# Fitting a minibinder to a bacterial dehydratase

The surface this binder covers is a largely hydrophobic helical face, bordered by charged and polar side chains and by the edge of a β-strand. It belongs to a putative pterin-4-alpha-carbinolamine dehydratase from Burkholderia cenocepacia, and the binder is an 89-residue miniprotein. All structures and outcomes here come from comparing computed models, and none is measured.

Target sequence: MIHKLTSEERKTRLEGLPHWTAVPGRDAIQRRLRFADFNEAFGFMTRVAIKAQEMNHHPEWFNVYNRVDVTLSTHDADGLTERDIELARFIDGAATHAQPGA

Starting binder: MSEKEKREKDLERFADIIVEVVMKAAEEGNTDRKEILKAFEKKAKKHIKNERAFKMYKIAKKALKKRLIAYLAFMKGEGVFMKNWGKNN

The two are predicted to dock like this:
Amino acid sequence: MIHKLTSEERKTRLEGLPHWTAVPGRDAIQRRLRFADFNEAFGFMTRVAIKAQEMNHHPEWFNVYNRVDVTLSTHDADGLTERDIELARFIDGAATHAQPGA
Amino acid sequence: MSEKEKREKDLERFADIIVEVVMKAAEEGNTDRKEILKAFEKKAKKHIKNERAFKMYKIAKKALKKRLIAYLAFMKGEGVFMKNWGKNN
Repeated sequence: MIHKLTSEERKTRLEGLPHWTAVPGRDAIQRRLRFADFNEAFGFMTRVAIKAQEMNHHPEWFNVYNRVDVTLSTHDADGLTERDIELARFIDGAATHAQPGA
Repeated sequence: MSEKEKREKDLERFADIIVEVVMKAAEEGNTDRKEILKAFEKKAKKHIKNERAFKMYKIAKKALKKRLIAYLAFMKGEGVFMKNWGKNN
């Protein structure tokens, strides 16, 4: 059973995720990333896709050329769970490996 | 090296192979999903040296299979929106 984060848990977890912002009107977080080119964006998405498959927990995401928009939430919990936090932390690490475009 | 670090290293290795195979296919104009998958399997086999690596290989292969449709659409110059909501564990 996956538990929705309490308001206090959510606040604490998000302090460790400064690149992520709350989605208005939804218990979800999002991050918008840009990379130097498509090849870098694809490499990032590939790493995230493998991690998501491992966790059996997948993001809502959009990609066009060098841009990747990621939104995280847990449908079964109708909000944020520790799975979203774990995936967000992985994404932050994967983004640091890439050389995001200015 | 922790078990988490070993798994992440395996993940990055198979991710690199996927990117290599897919980008080479793109440079060659190859849209044959079966050929792309076979190329991944062939290159990845050399790195399956224990059960941990084999488990990560299977995960990476599944991720690639799902992404090939998106890859082909993307090669046509379109944006790709991906959702997996409604598919639960």

Each mutant is made from the running best, initially the starting binder, and compared with it. Substitutions always refer to the binder.

## 1. M82R

Binder Met82 rests against target Trp61, and their backbones share a hydrogen bond. Does M82R improve the predicted affinity?

Prediction: No, affinity is about steady, and methionine stays.

The binder shifts, leaving Arg82 without a lasting contact, while its Glu12 gains a salt bridge to target Arg47. Gains elsewhere may offset the lost strand contact.

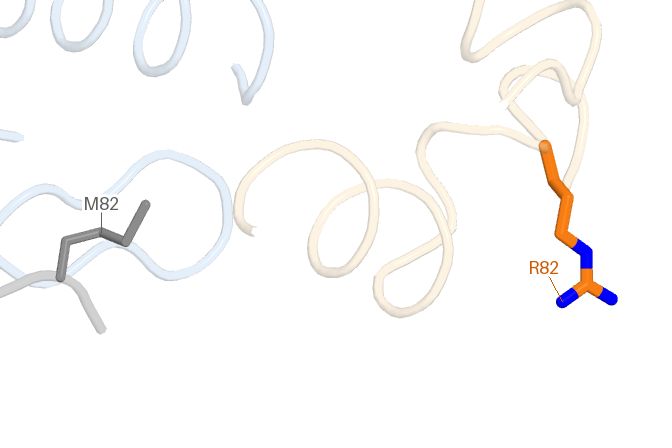
M82R with the old binder laid onto the new pose, the old side chain gray and the new orange; target residues, blue in other close-ups, are too distant to draw. Throughout, dashed lines are the polar contacts of just the one model drawn; the discussion ignores those that don't recur across predictions.

## 2. F81Y

Phe81, on the binder's strand, lies against target Phe62. If we swap in F81Y, does the modelled binder hold on any differently?

Prediction: Yes, it holds on better, and this mutant becomes the running best.

Tyr81 touches target Trp61 as well as Phe62. Broader aromatic packing may explain the gain, although contacts along the binder's first helix also rearrange.

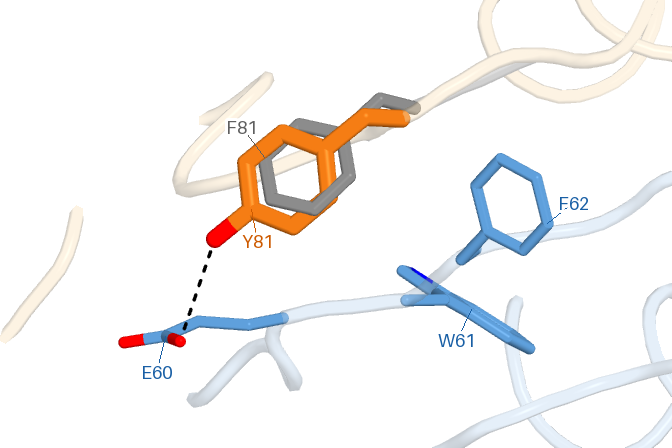
F81Y beside target Glu60, Trp61 and Phe62.

## 3. L72P+M82L

Binder Leu72, in the third helix, has no stable target contact, while Met82 pairs with target Trp61. What consequence does L72P+M82L have for computed binding?

Prediction: Binding becomes slightly stronger, and both substitutions are carried forward.

Leu82 preserves the packing and backbone hydrogen bond with Trp61, and Pro72 finds no partner. Binder Trp85 now reaches target Ala49. Proline can bend a helix and might reposition its neighbours, but neither substitution can be credited alone.

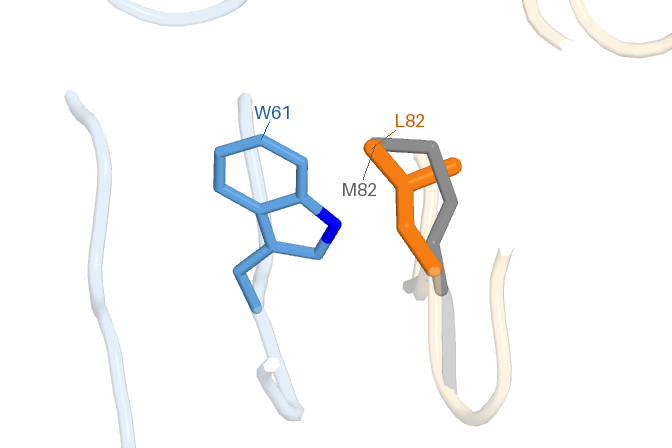
M82L beside target Trp61.

## 4. V19M

Val19, in the binder's first helix, touches target Phe42 and Thr46. Is V19M expected to raise affinity?

Prediction: No, affinity hardly moves, so valine stays.

Met19 keeps Phe42 and trades Thr46 for target Asn39 and Gly43, while binder Asp16 loses its salt bridge to target Arg47. The longer chain seems to redistribute contacts without improving the fit.

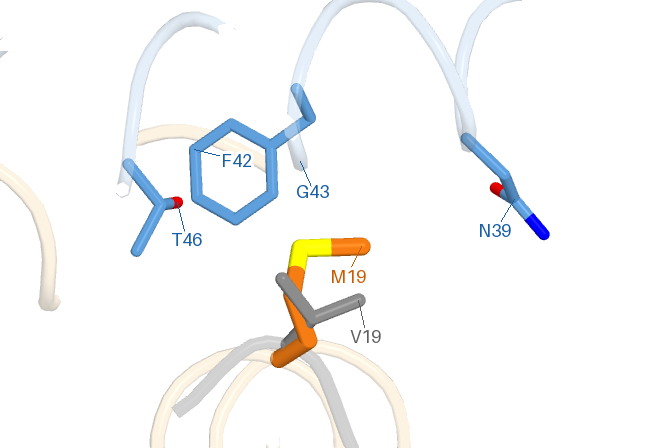
V19M with target Asn39, Phe42, Gly43 and Thr46.

## 5. V80L

Binder Val80 makes a backbone hydrogen bond with target Asn63. Does V80L change the binder's modelled hold?

Prediction: Not really; it is much as before, and the running best stands.

The pose moves, and Leu80 meets target Phe38. The backbone bonds to target Asn63 and Trp61 disappear, so new hydrophobic packing may be compensating for lost strand pairing.

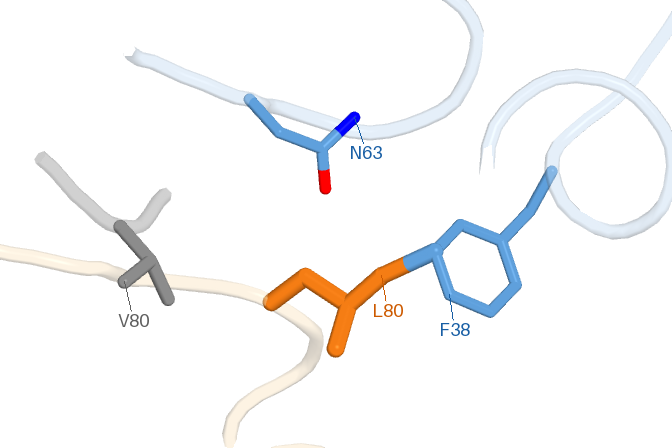
V80L with target Phe38 and Asn63, the old binder overlaid on the new pose.

## 6. W85L

Trp85, in a binder loop, leans on target Ala49 and Trp61. What does W85L do to predicted binding?

Prediction: Very little; binding is essentially unchanged, and tryptophan stays.

Leu85 reaches target Phe38 in a shifted pose, again without the backbone bonds to Trp61 and Asn63. This looks like an exchange of one arrangement for a comparable one.

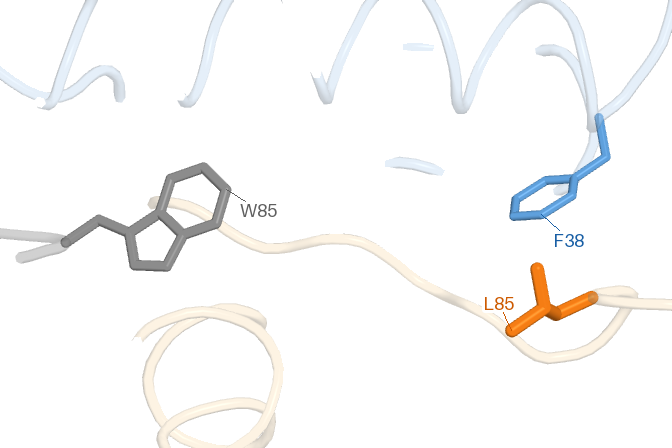
W85L with target Phe38, the old binder overlaid on the new pose.

## 7. A15I

Ala15, in the binder's first helix, sits against target Arg47. Does A15I improve the computed affinity?

Prediction: No, affinity drops sharply, and the mutant is set aside.

The binder can no longer be placed reliably, so its contacts cannot be read. Alanine probably lets the helices approach closely, leaving too little room for branched isoleucine.

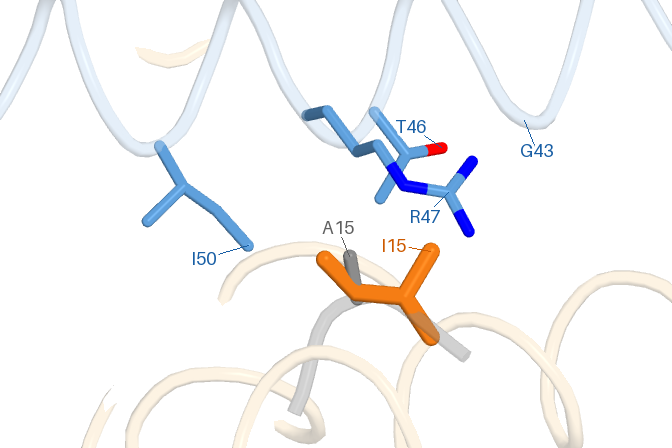
A15I with target Gly43, Thr46, Arg47 and Ile50.

## 8. F74Y+G86A

In the running best, Phe74 of the third helix has no consistent target contact, and loop residue Gly86 only grazes target His58. With F74Y+G86A, does the modelled binder hold on differently?

Prediction: Yes, it loses some hold, and neither substitution is kept.

Tyr74 meets target Phe38, Phe42 and Met45, and Ala86 meets target Glu60, but binder Trp85 leaves target Ala49 and Trp61. A hydroxyl in a hydrophobic patch or a stiffer loop could be responsible; this mutant cannot separate them.

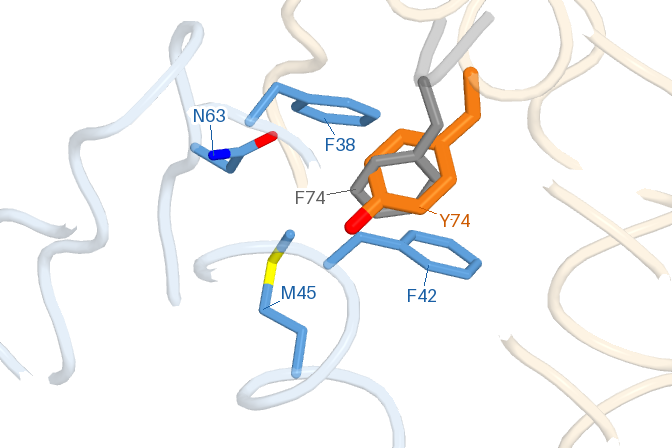
F74Y with target Phe38, Phe42, Met45 and Asn63.

## 9. W85V

Binder Trp85 still rests on target Ala49 and Trp61. What consequence is W85V expected to have for binding?

Prediction: Binding becomes weaker, so tryptophan stays.

Val85 touches target Pro59 and Glu60 instead. Since leucine is tolerated here, an aromatic ring appears unnecessary, but valine may be too short to reach a useful hydrophobic patch.

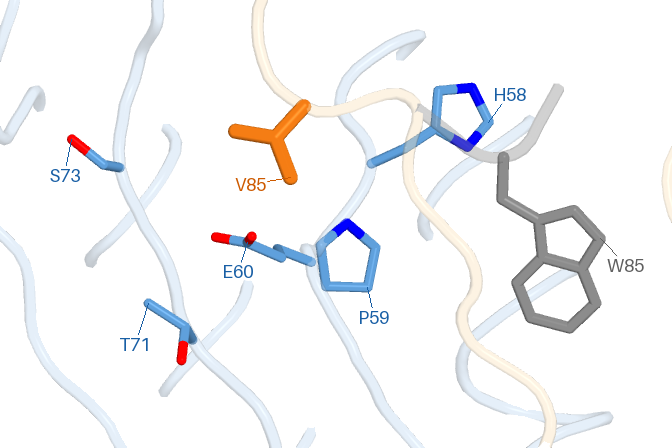
W85V near target His58, Pro59 and Glu60, the old binder overlaid on the new pose.

## 10. I59H+A63L

In the binder's third helix, Ile59 touches target Ile50, Gln53 and Glu54, and Ala63 also touches Ile50. Does I59H+A63L raise the predicted affinity?

Prediction: No, affinity falls steeply, and the running best stands.

His59 keeps Gln53 and Glu54 but loses Ile50, while Leu63 contacts target Ala49 and Ile50. Polar histidine may cover this hydrophobic spot poorly, or leucine may wedge the helices apart. Either or both could account for the loss.

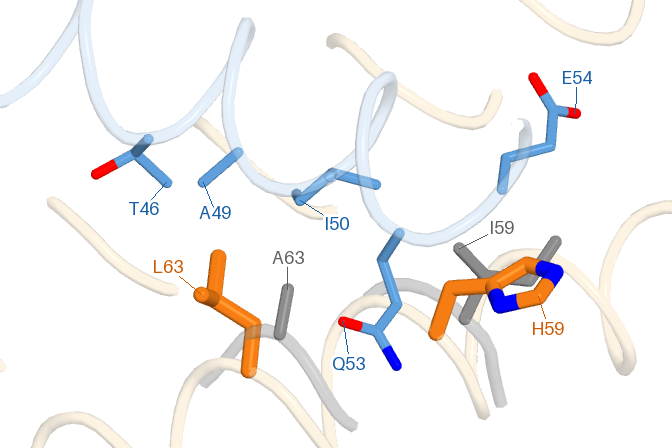
I59H+A63L with target Thr46, Ala49, Ile50, Gln53 and Glu54.

## 11. M56H

Met56, in the binder's third helix, only brushes target Ile50 and Glu54. If we swap in M56H, does the computed hold change?

Prediction: Yes, the hold loosens, and methionine stays.

His56 makes no lasting target contact, and binder Leu11 loses its packing against target Arg47, Lys51 and Phe90. Methionine may therefore act indirectly, helping to position the binder's first helix.

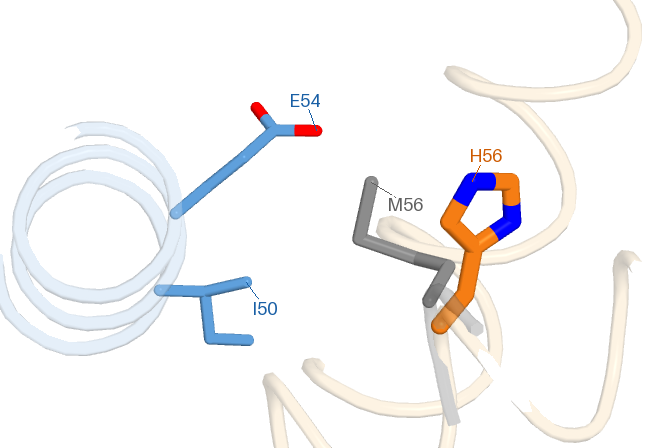
M56H with target Ile50 and Glu54.

## 12. K34E

Lys34, in the binder's second helix, has no regular partner on the target. How does K34E affect modelled binding?

Prediction: Binding is about the same, and lysine stays.

Glu34 has no partner either, although binder Arg67 and Trp85 pick up contacts with target His58. The charge reversal probably lies too far from the interface to matter.

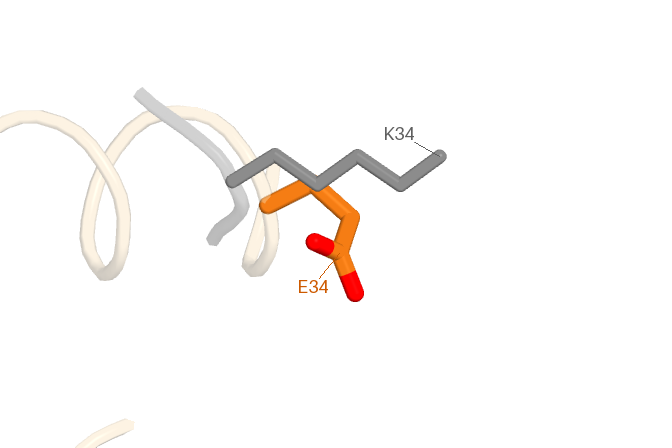
K34E, with no target residue near enough to draw.

## 13. R67L+F74Y

Neither Arg67 nor Phe74, both in the binder's third helix, keeps a stable target contact in the running best. Does R67L+F74Y improve the expected affinity?

Prediction: No, affinity is about steady, and the pair is not kept.

Leu67 settles against target Phe42, Thr46 and Ala49, and Tyr74 against Phe38 and Phe42, while binder Ala15 parts from target Arg47. The contacts alone do not explain why the added packing brings no gain.

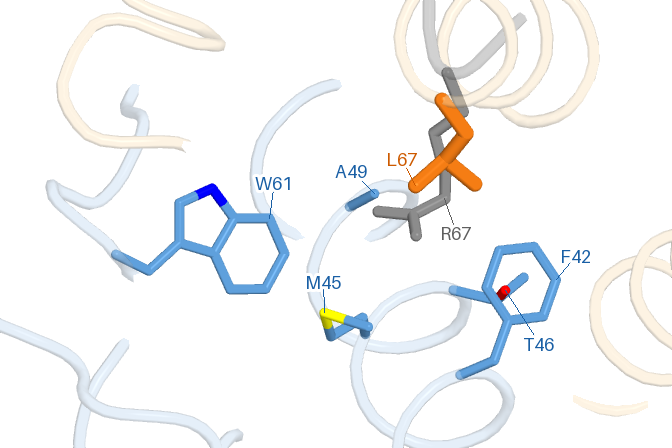
R67L in the double mutant, with target Phe42, Met45, Thr46, Ala49 and Trp61.

## 14. R67L

Binder Arg67 still lacks a consistent partner on the target. With R67L alone, does the modelled binder hold on any differently?

Prediction: Yes, it holds on slightly better and becomes the running best.

Leu67 again covers target Phe42, Thr46 and Ala49, a mostly nonpolar patch that likely suits leucine better than charged arginine. Comparison with the previous mutant suggests that F74Y cancels this small benefit.

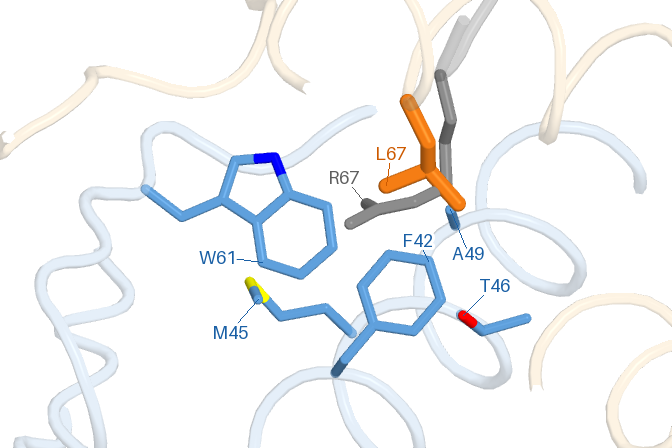
R67L with target Phe42, Met45, Thr46, Ala49 and Trp61.

## 15. G77F

Gly77, in a binder loop, lightly touches target Val64 and Tyr65. What consequence does G77F have for predicted binding?

Prediction: Hardly any; binding is about unchanged, and glycine stays.

Phe77 reaches target Phe38, and binder Tyr71 joins it there, but binder Ile18 loses target Phe42. The added ring seems to rearrange the packing without a net benefit.

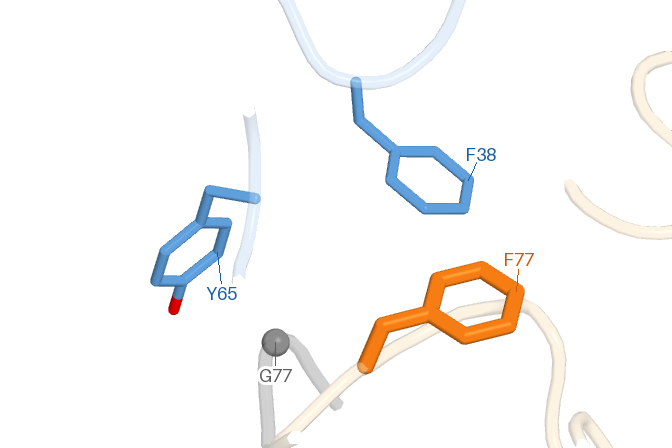
G77F with target Phe38 and Tyr65.

## 16. A15F+E78M

Binder Ala15 sits against target Arg47, while loop residue Glu78 skims target Asn63 and Val64. Does A15F+E78M improve the computed affinity?

Prediction: No, affinity drops greatly, and neither substitution is kept.

No dependable pose emerges. Crowding at position 15 is the likely cause, given the similar result with A15I, though a contribution from E78M cannot be excluded.

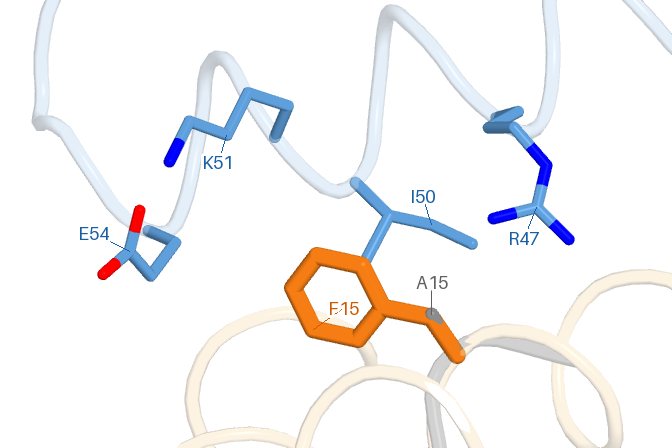
A15F with target Arg47, Ile50, Lys51 and Glu54, the old binder overlaid on the new pose.

## What this target wants from a binder

The best design overall is mutant 14, carrying R67L+L72P+F81Y+M82L. It is predicted to bind far better than the start, with a confidently modelled interface.

Final binder: MSEKEKREKDLERFADIIVEVVMKAAEEGNTDRKEILKAFEKKAKKHIKNERAFKMYKIAKKALKKLLIAYPAFMKGEGVYLKNWGKNN

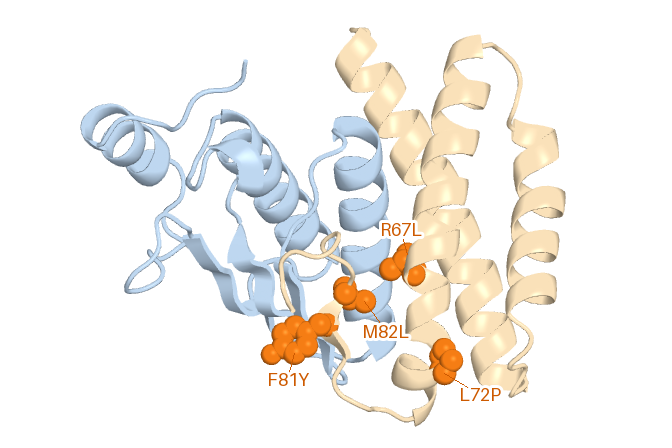
The whole final complex, with the target pale blue, the binder pale orange and the side chains that differ from the start as orange spheres.

The predictions favor hydrophobic coverage of the target's helical face. From the binder's first helix, Leu11 covers target Ile50 and Phe90, while Ile18, Val19, Val22 and Met23 gather around target Phe42. From the third helix, Ile59, Ala60 and Ala63 meet target Ile50, Leu67 covers target Phe42, Thr46 and Ala49, and Phe74 reaches target Phe38 and Met45. Charged side chains line the border: binder Glu12 and Asp16 pair with target Arg47, and binder Arg7 with target Glu54.

Along the target's strand, the favored design makes backbone hydrogen bonds from binder Val80 and Leu82 to target Asn63 and Trp61, though shifted poses can fare comparably without them. Tyrosine is preferred to phenylalanine at binder position 81, beside target Phe62.

The models also favor a small residue at binder position 15, methionine over histidine at 56, and tryptophan or leucine over valine at 85. They argue most strongly against bulk at 15 and against the I59H+A63L pair, and more tentatively against tyrosine at 74.